Target, inorganic pyrophosphatase: MNFSILLALFMVFSAPAGQQQTKHPWHQVSPGKDAPRTVTAVVEIPRGSRAKYEIDKASGMIKLDRVLHSSMVYPTNYGFIPQSYCGDRDPLDILVISSVDLVPASLVDAKVIGVMRMTDSGDQDDKVIAVSKNDMAVNHINDISELPPHTMKEIVQFFQEYKNLEGKKVIIENVSGREVAQKIILESLDLYKKEFANKNLNHGN

Starting nanobody, numbered sequentially along the chain: QLQLVESGGGLVQAGGSMRLSCAASRNIFGYSVGWHRQAPGKQRELVAKIFISGTDYADSVKGRFTISRDNTKNTVYLQMNSLKVEDTAVYYCAASGYVDRETYWGQGTQVTVSS

Folding the sequences together gives this model.
Amino acid sequence: MNFSILLALFMVFSAPAGQQQTKHPWHQVSPGKDAPRTVTAVVEIPRGSRAKYEIDKASGMIKLDRVLHSSMVYPTNYGFIPQSYCGDRDPLDILVISSVDLVPASLVDAKVIGVMRMTDSGDQDDKVIAVSKNDMAVNHINDISELPPHTMKEIVQFFQEYKNLEGKKVIIENVSGREVAQKIILESLDLYKKEFANKNLNHGN
Amino acid sequence: QLQLVESGGGLVQAGGSMRLSCAASRNIFGYSVGWHRQAPGKQRELVAKIFISGTDYADSVKGRFTISRDNTKNTVYLQMNSLKVEDTAVYYCAASGYVDRETYWGQGTQVTVSS
């Protein structure tokens, strides 16, 4: 065997640098292969936070929108379902119940258990409710009716009141189980496809 | 299964008052509950709805009817004041929430307003 041939084979396997890009968490992260029963959620706000972080749609970074005017704290981890779209032109929101506080911009596999149906200043603003699939403290819960009742009371109280000092009114309509939640998720995934099907999303928007 | 039972209907003079009750078979926290009515020859219409937080009323009853709930009794009330002959209908209680069904209905109660 020629020594030159062996040397050439070792030099062929360079990968181009710079082709490994940070994915846009809304447009370039999958909602998961088992959606809508289990979704991958992008965390924006840790449980216990007064810092209202939101995705910056242009950059894909998590940005501080504001500090809450209330002393109340988020009762669960809060984020969105990637590649979803709602009538308010935002991704579908999700509350992720876990025994730990999740860092902003992290991904979590979440089992969908229900939805809180609500409006915020007249706009439909439903919150999917899920448990962390990989958290043994909560992953036995399959439907929102199986949560401790006080857990839902705390979530409801937070969303009713957290904007009171901002002079905004939130109406919480009802709590629905996993089947209604899964239907809402599917509708939001379909609306995303319709809205973004013919747009070039690979470069940041 | 959530079951709803209406009571309090009957005959009342125009200008009078009446209170309807909707008793639920179990805890109604998490449900929205509404009163609907159907007059002879008319379509069923929403009259009033009580959410977890907030209420909504049909324009025709605003200021005359008040919906309220007592979660400790699993009961929703419709207080009807300044009744008109046009308020004559069968009144139905309806509840929405949780996985089992989108809407649960009661059997209805007749309200008759005489002139």
């Amino acid at each position: 065997m020629n020594f030159s041939i062996l040397l050439a084979l070792f030099m062929v396997f360079s990968a181009p640098a710079g082709q490994q890009q940070t994915k846009h968490p809304w447009h370039q992260v999958s909602p998961g292969k088992d959606a809508p029963r289990t979704v991958t959620a992008v965390v924006e706000i840790p449980r216990g936070s007064r810092a209202k972080y939101e995705i910056d749609k242009a950059s894909g970074m998590i940005k501080l929108d504001r500090v809450l005017h209330s002393s109340m704290v988020y009762p669960t981890n809060y984020g969105f379902i990637p590649q979803s779209y709602c009538g308010d032109r935002d991704p579908l929101d999700i509350l992720v119940i876990s025994s730990v506080d999740l860092v902003p911009a992290s991904l979590v596999d979440a089992k969908v258990i229900g939805v809180m149906r609500m409006t915020d200043s007249g706009d439909q603003d439903d919150k999917v409710i899920a448990v962390s699939k990989n958290d043994m403290a909560v992953n036995h819960i399959n439907d929102i009716s199986e949560l401790p009742p006080h857990t839902m009371k705390e979530i409801v109280q937070f969303f009713q009141e957290y904007k009171n000092l901002e002079g905004k009114k939130v109406i919480i309509e009802n709590v629905s189980g996993r089947e209604v939640a899964q239907k809402i998720i599917l509708e939001s995934l379909d609306l995303y496809k319709k809205e973004f099907a013919n747009k070039n999303l690979n470069h940041g928007n | 299964q959530l079951q709803l039972v209406e009571s309090g209907g009957g005959l009342v003079q125009a200008g009078g008052s009446m209170r309807l009750s909707c008793a639920a078979s179990r805890n109604i926290f998490g449900y929205s509950v509404g009163w609907h009515r159907q007059a002879p020859g008319k379509q069923r219409e929403l009259v009033a709805k009580i959410f977890i937080s907030g209420t909504d009323y049909a324009d025709s009853v605003k200021g005359r009817f008040t919906i309220s709930r007592d979660n400790t009794k699993n009961t929703v009330y419709l207080q009807m004041n300044s009744l008109k002959v046009e308020d004559t209908a069968v009144y139905y209680c309806a509840a929405s929430g949780y996985v089992d069904r989108e809407t649960y209905w009661g059997q209805g109660t007749q309200v008759t307003v005489s002139s």

All structures and binding changes described here are predicted, not measured.

## Trial 1

Problem: Binder Ile52 makes backbone hydrogen bonds with target Ile172 and Glu173, while binder Tyr98 rests against target Ile144, Ser145 and Val175. Is the nanobody improved by Ile52Asn+Tyr98Leu?

Solution: It appears not; predicted binding worsens greatly, and no reliable pose emerges. Lost hydrophobic packing at either position may be responsible.

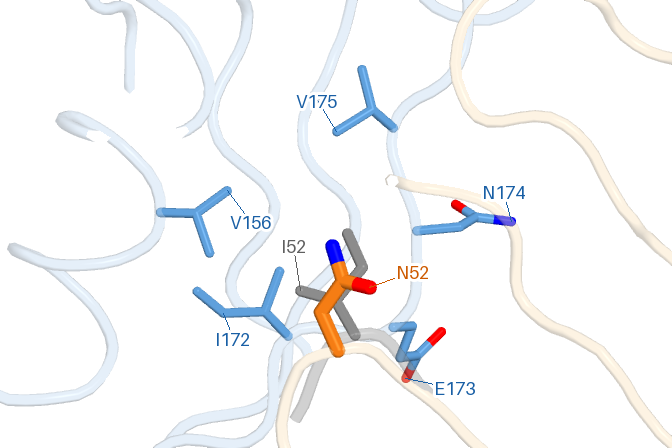
Ile52Asn overlaid on the earlier pose, old side chain gray and new orange, with target residues including Ile172 and Asn174 in blue. Here and below, any dashes link polar atoms that lie close in one sampled model; the text goes by what most predictions agree on, which may be fewer bonds.

## Trial 2

Problem: Binder Gly30 hydrogen-bonds to the backbone of target Val175, and binder Ser32 grazes target Glu173 and Asn174. In the model, does Gly30Tyr+Ser32Asn tighten or loosen the complex?

Solution: It loosens it greatly. With no dependable pose, contacts cannot explain why.

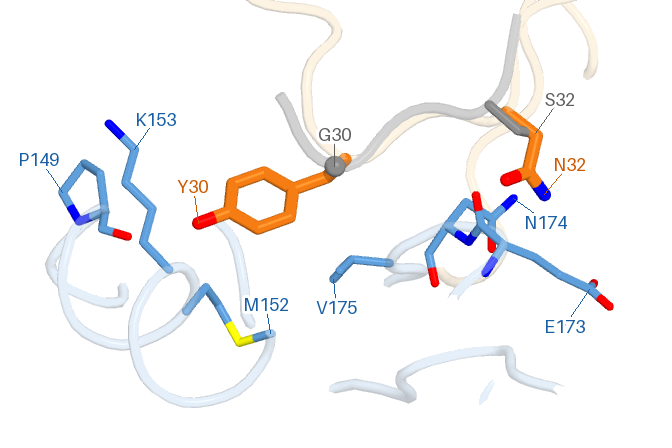
Gly30Tyr+Ser32Asn overlaid on the earlier pose, near target Met152, Asn174 and Val175.

## Trial 3

Problem: Binder Gly30 pairs with target Val175, and binder Phe51 lies against target Ile171 and Glu173. In predicted binding, is Gly30Asn+Phe51His an improvement or a regression?

Solution: A large regression. The nanobody cannot be placed reliably, perhaps because polar side chains suit these largely hydrophobic surfaces poorly.

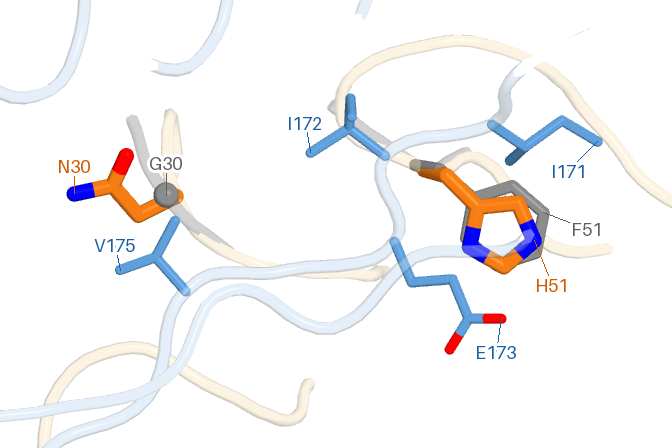
Gly30Asn+Phe51His near target Ile171, Glu173 and Val175.

## Trial 4

Problem: Binder Phe51 covers target Ile171 and Glu173. Should I expect Phe51Tyr to leave binding intact, or change it?

Solution: Expect a change for the worse. Tyrosine keeps both contacts, but binder Tyr98 stops packing against target Val175, which may explain the cost.

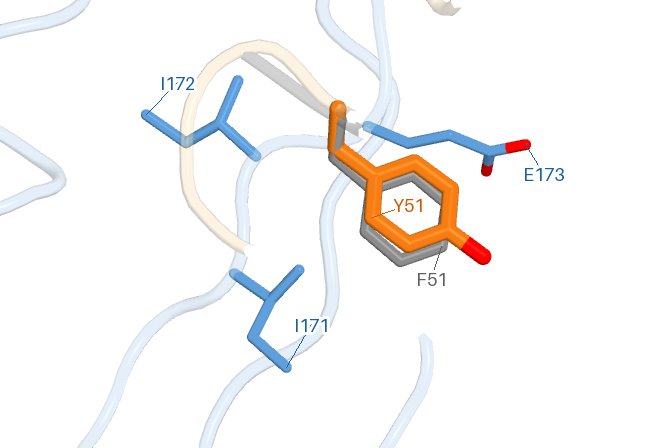
Phe51Tyr beside target Ile171 and Glu173.

## Trial 5

Problem: Binder Gly30 offers only a backbone hydrogen bond to target Val175. What is Gly30Phe likely to do to binding?

Solution: Enhance it, the model predicts, and this becomes the working design. The bond survives, and the ring meets target Pro149, Met152, Lys153 and Val175. Covering this patch probably outweighs the packing that binder Phe29 and Tyr98 give up.

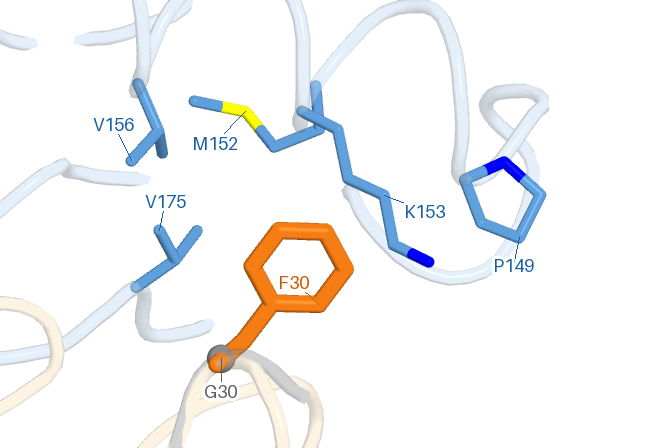
Gly30Phe among target Pro149, Met152, Lys153 and Val175.

## Trial 6

Problem: Binder Phe51 contacts target Ile171 and Glu173; binder Ser53 touches target Gln160 and hydrogen-bonds to target Ile172. Is the working design improved by Phe51Leu+Ser53Val?

Solution: It appears not; computed binding worsens. Leucine misses target Ile171, and valine packs against target Ile172 but lacks serine's side-chain hydrogen bond. Either loss could matter.

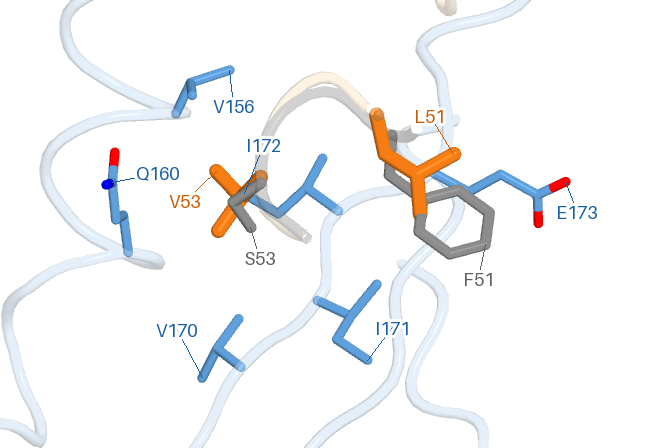
Phe51Leu+Ser53Val near target Gln160, Ile171 and Ile172.

## Trial 7

Problem: Binder Phe51 sits on target Ile171 and Glu173, and binder Val99 on target Ser145. Does Phe51Tyr+Val99Asp tighten or loosen the modelled complex?

Solution: It tightens it, and both substitutions are kept. Tyrosine retains the ring's contacts, while aspartate finds no stable partner, so contacts do not explain the gain. Phe51Tyr alone hurts in trial 4, hinting that aspartate helps, but that variant lacks binder Phe30.

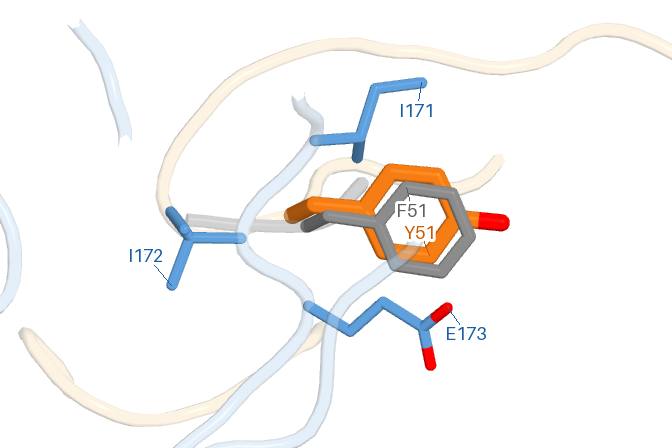
Phe51Tyr with target Ile171, Ile172 and Glu173.

## Trial 8

Problem: Binder Ile52 lies along target Ile172 to Asn174; binder Asp100 bonds to the backbone of target Glu179 despite their like charges. Is Ile52Met+Asp100Asn a predicted improvement or a regression?

Solution: A regression. Methionine reaches target Val156 and Val175, and asparagine removes the repulsion while bonding to target Arg178 and Glu179. These contacts leave the decline unexplained, though methionine's flexibility may carry a cost.

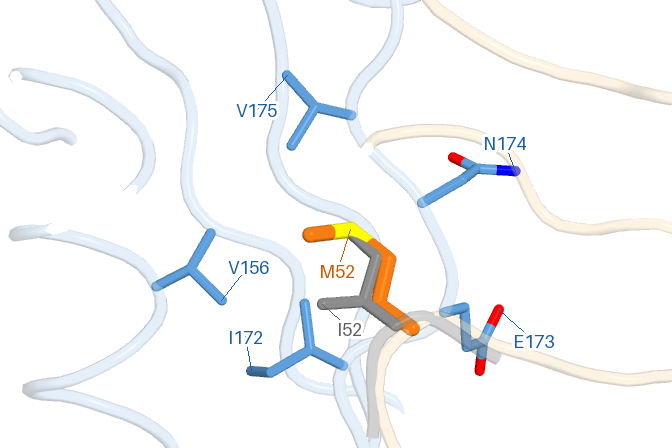
Ile52Met near target Val156, Ile172 and Val175.

## Trial 9

Problem: Binder Ser53 and Asp100 hydrogen-bond to the target backbone at Ile172 and Glu179, respectively. Should I expect Ser53Phe+Asp100Tyr to leave binding intact, or change it?

Solution: Expect it to become much worse. Phenylalanine touches target Gln160, Val170 and Ile172, and tyrosine touches target Val180. This packing apparently cannot replace the lost side-chain hydrogen bonds.

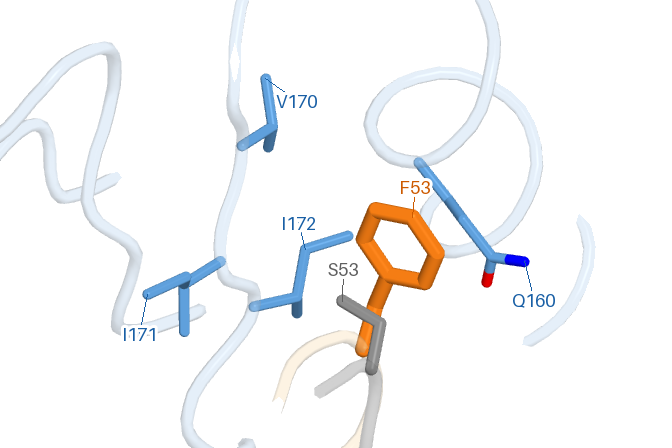
Ser53Phe beside target Gln160, Val170 and Ile172.

## Trial 10

Problem: Binder Ser32 and Ser96 both hydrogen-bond with target Asn174. In the model, does Ser32Asn+Ser96Ala tighten or loosen the complex?

Solution: It loosens it. Asparagine leans on target Asn174 and alanine only brushes it, so the missing bonds are a plausible cause.

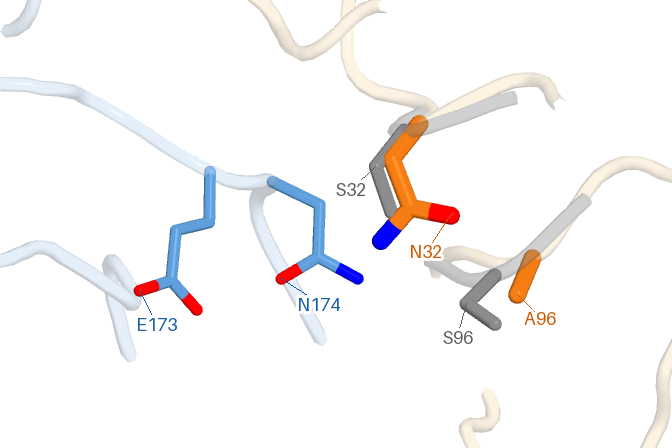
Ser32Asn+Ser96Ala near target Glu173 and Asn174.

## Trial 11

Problem: Binder Phe30 covers the patch around target Met152, and binder Tyr51 covers target Ile171 and Glu173. In predicted binding, is Phe30Tyr+Tyr51Glu an improvement or a regression?

Solution: A large regression. The pose shifts, with the new tyrosine bonding to the backbone of target Leu147 and glutamate scarcely engaging. The hydroxyl may suit the hydrophobic patch poorly, or target Glu173 may repel the glutamate.

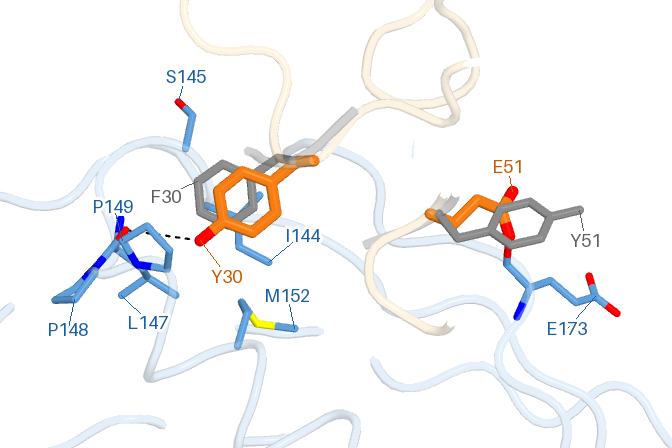
Phe30Tyr+Tyr51Glu near target Leu147, Met152 and Glu173, with the old binder overlaid on the new pose.

## Trial 12

Problem: Binder Ser32 hydrogen-bonds to target Asn174, and binder Asp100 to the backbone of target Glu179. What is Ser32His+Asp100Arg likely to do to binding?

Solution: Diminish it sharply, by prediction. Arginine forms a salt bridge with target Glu179 but approaches the positive target Arg178, and histidine makes little contact. Repulsion and the two lost hydrogen bonds may outweigh the bridge.

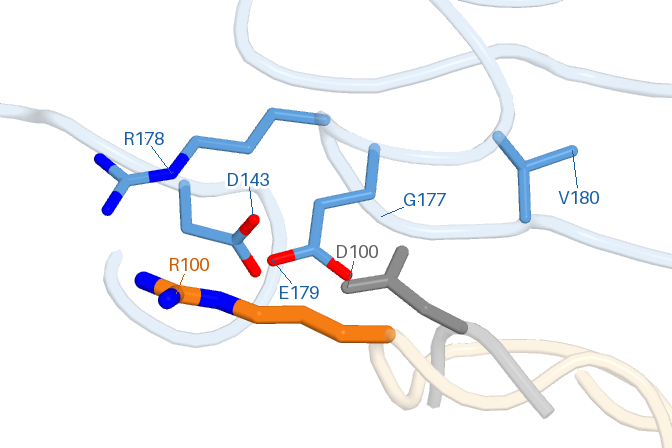
Asp100Arg near target Arg178 and Glu179.

## Trial 13

Problem: Binder Tyr31 skims target Glu173 and Asn174, and binder Ser96 bonds with the latter. Is the working design improved by Tyr31Arg+Ser96Gly?

Solution: It appears not; predicted binding worsens. Arginine stays peripheral, glycine loses steady contact, and binder Ser32, Tyr98 and Asp100 each lose a hydrogen bond. Glycine may make the CDR3 loop too flexible.

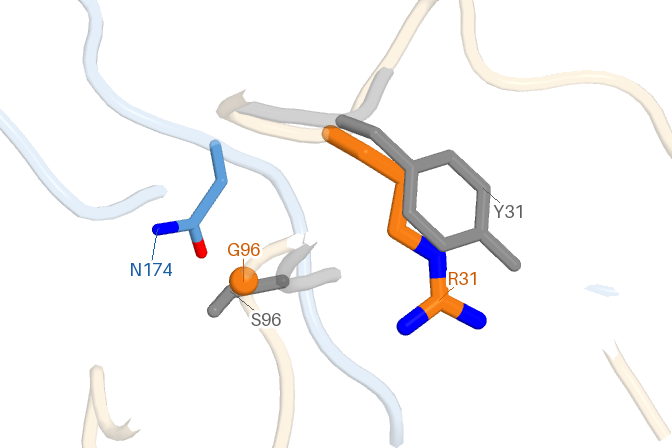
Tyr31Arg+Ser96Gly near target Asn174.

## Trial 14

Problem: Binder Arg101 and Thr103 have no lasting target contact. Should I expect Arg101Glu+Thr103Ala to leave binding intact, or change it?

Solution: Expect a change for the better; both join the working design. Glutamate only grazes target Asn174, and alanine has no steady partner. The effect seems indirect: binder Tyr98 gains a hydrogen bond to target Asp143 and packing against target Asp143 and Gly177, although binder Ser32, Ser96 and Asp100 lose hydrogen bonds.

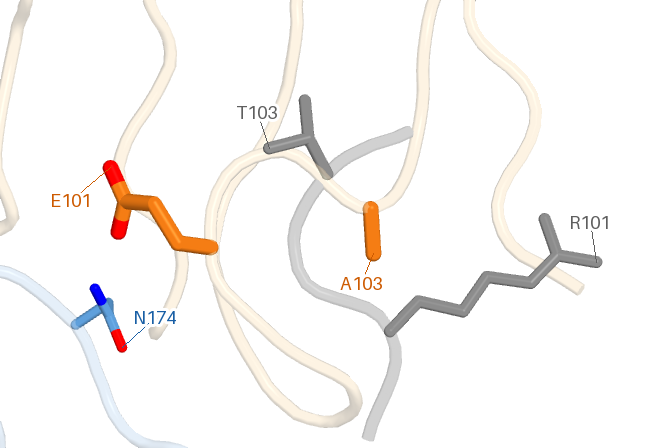
Arg101Glu+Thr103Ala with target Asn174, the old binder overlaid on the new pose.

## Trial 15

Problem: Binder Phe29 rests on target Lys153, and binder Ile52 on target Ile172 to Asn174. Does Phe29Arg+Ile52Val tighten or loosen the modelled complex?

Solution: It loosens it greatly. Valine keeps isoleucine's contacts and adds target Val156, but arginine puts positive charge beside target Lys153, and binder Phe30 loses target Pro149. Repulsion is plausible, though neither substitution is tested alone.

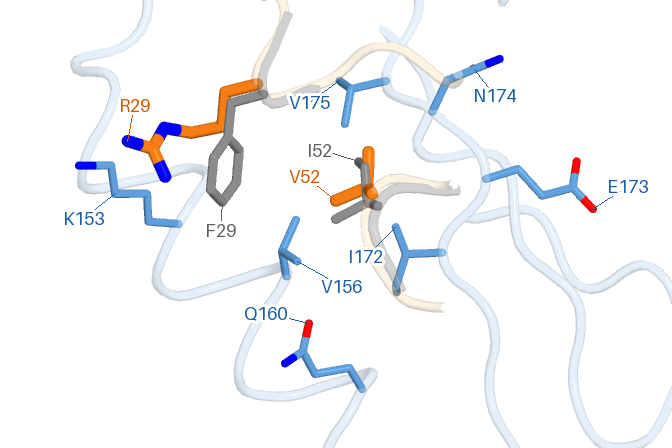
Phe29Arg+Ile52Val near target Lys153, Val156 and Ile172.

## Trial 16

Problem: Binder Phe30 contacts target Pro149, Met152, Lys153, Val156 and Val175. In predicted binding, is Phe30Ser an improvement or a regression?

Solution: A large regression. Serine keeps only the backbone bond and packing with target Val175, suggesting that the ring's wider coverage is what counts.

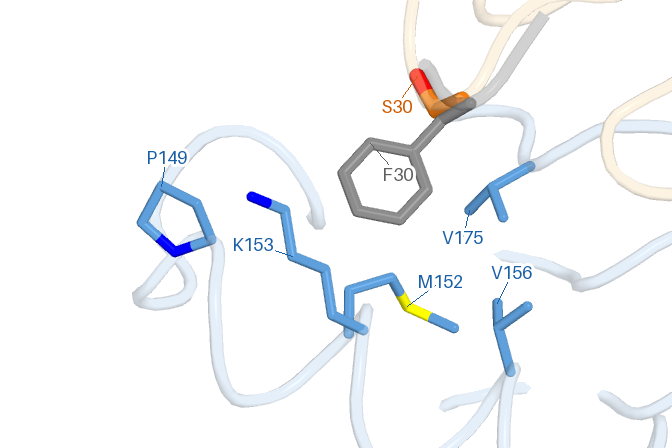
Phe30Ser among target Pro149, Met152, Val156 and Val175.

## What this target wants

The best design carries Gly30Phe+Phe51Tyr+Val99Asp+Arg101Glu+Thr103Ala. It has a confidently modelled interface and is predicted to bind far better than the start.

Its sequence: QLQLVESGGGLVQAGGSMRLSCAASRNIFFYSVGWHRQAPGKQRELVAKIYISGTDYADSVKGRFTISRDNTKNTVYLQMNSLKVEDTAVYYCAASGYDDEEAYWGQGTQVTVSS

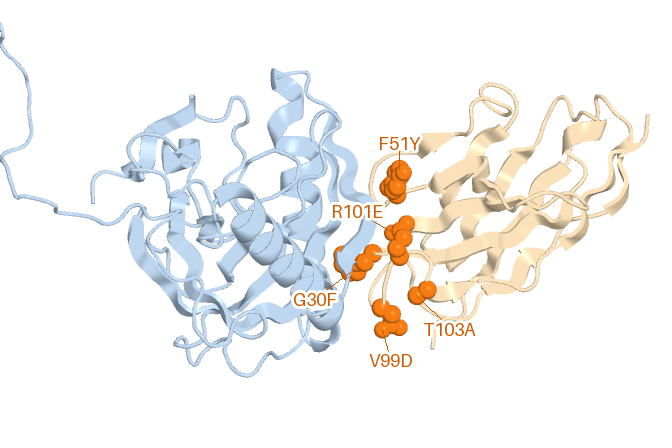
The final complex, target pale blue and binder pale orange, with substituted side chains as orange spheres.

The predictions favor backbone pairing from binder positions 30, 52, 53 and 98 to the target stretch from Ile172 to Gly177. The clearest side-chain preference is phenylalanine at binder position 30, covering the patch around target Met152.

Evidence elsewhere comes mostly from paired substitutions. On the binder, it favors aromatic rings at 29, 51 and 98, isoleucine at 52, a small hydrogen-bonding serine at 53, and keeping Ser32, Ser96 and Asp100. Binder Asp99, Glu101 and Ala103 accompany gains despite little direct contact.

The predictions argue against replacing the rings at binder positions 30 and 51 with small or polar side chains, trading hydrogen bonds for bulk, and placing positive charge beside target Lys153 or Arg178.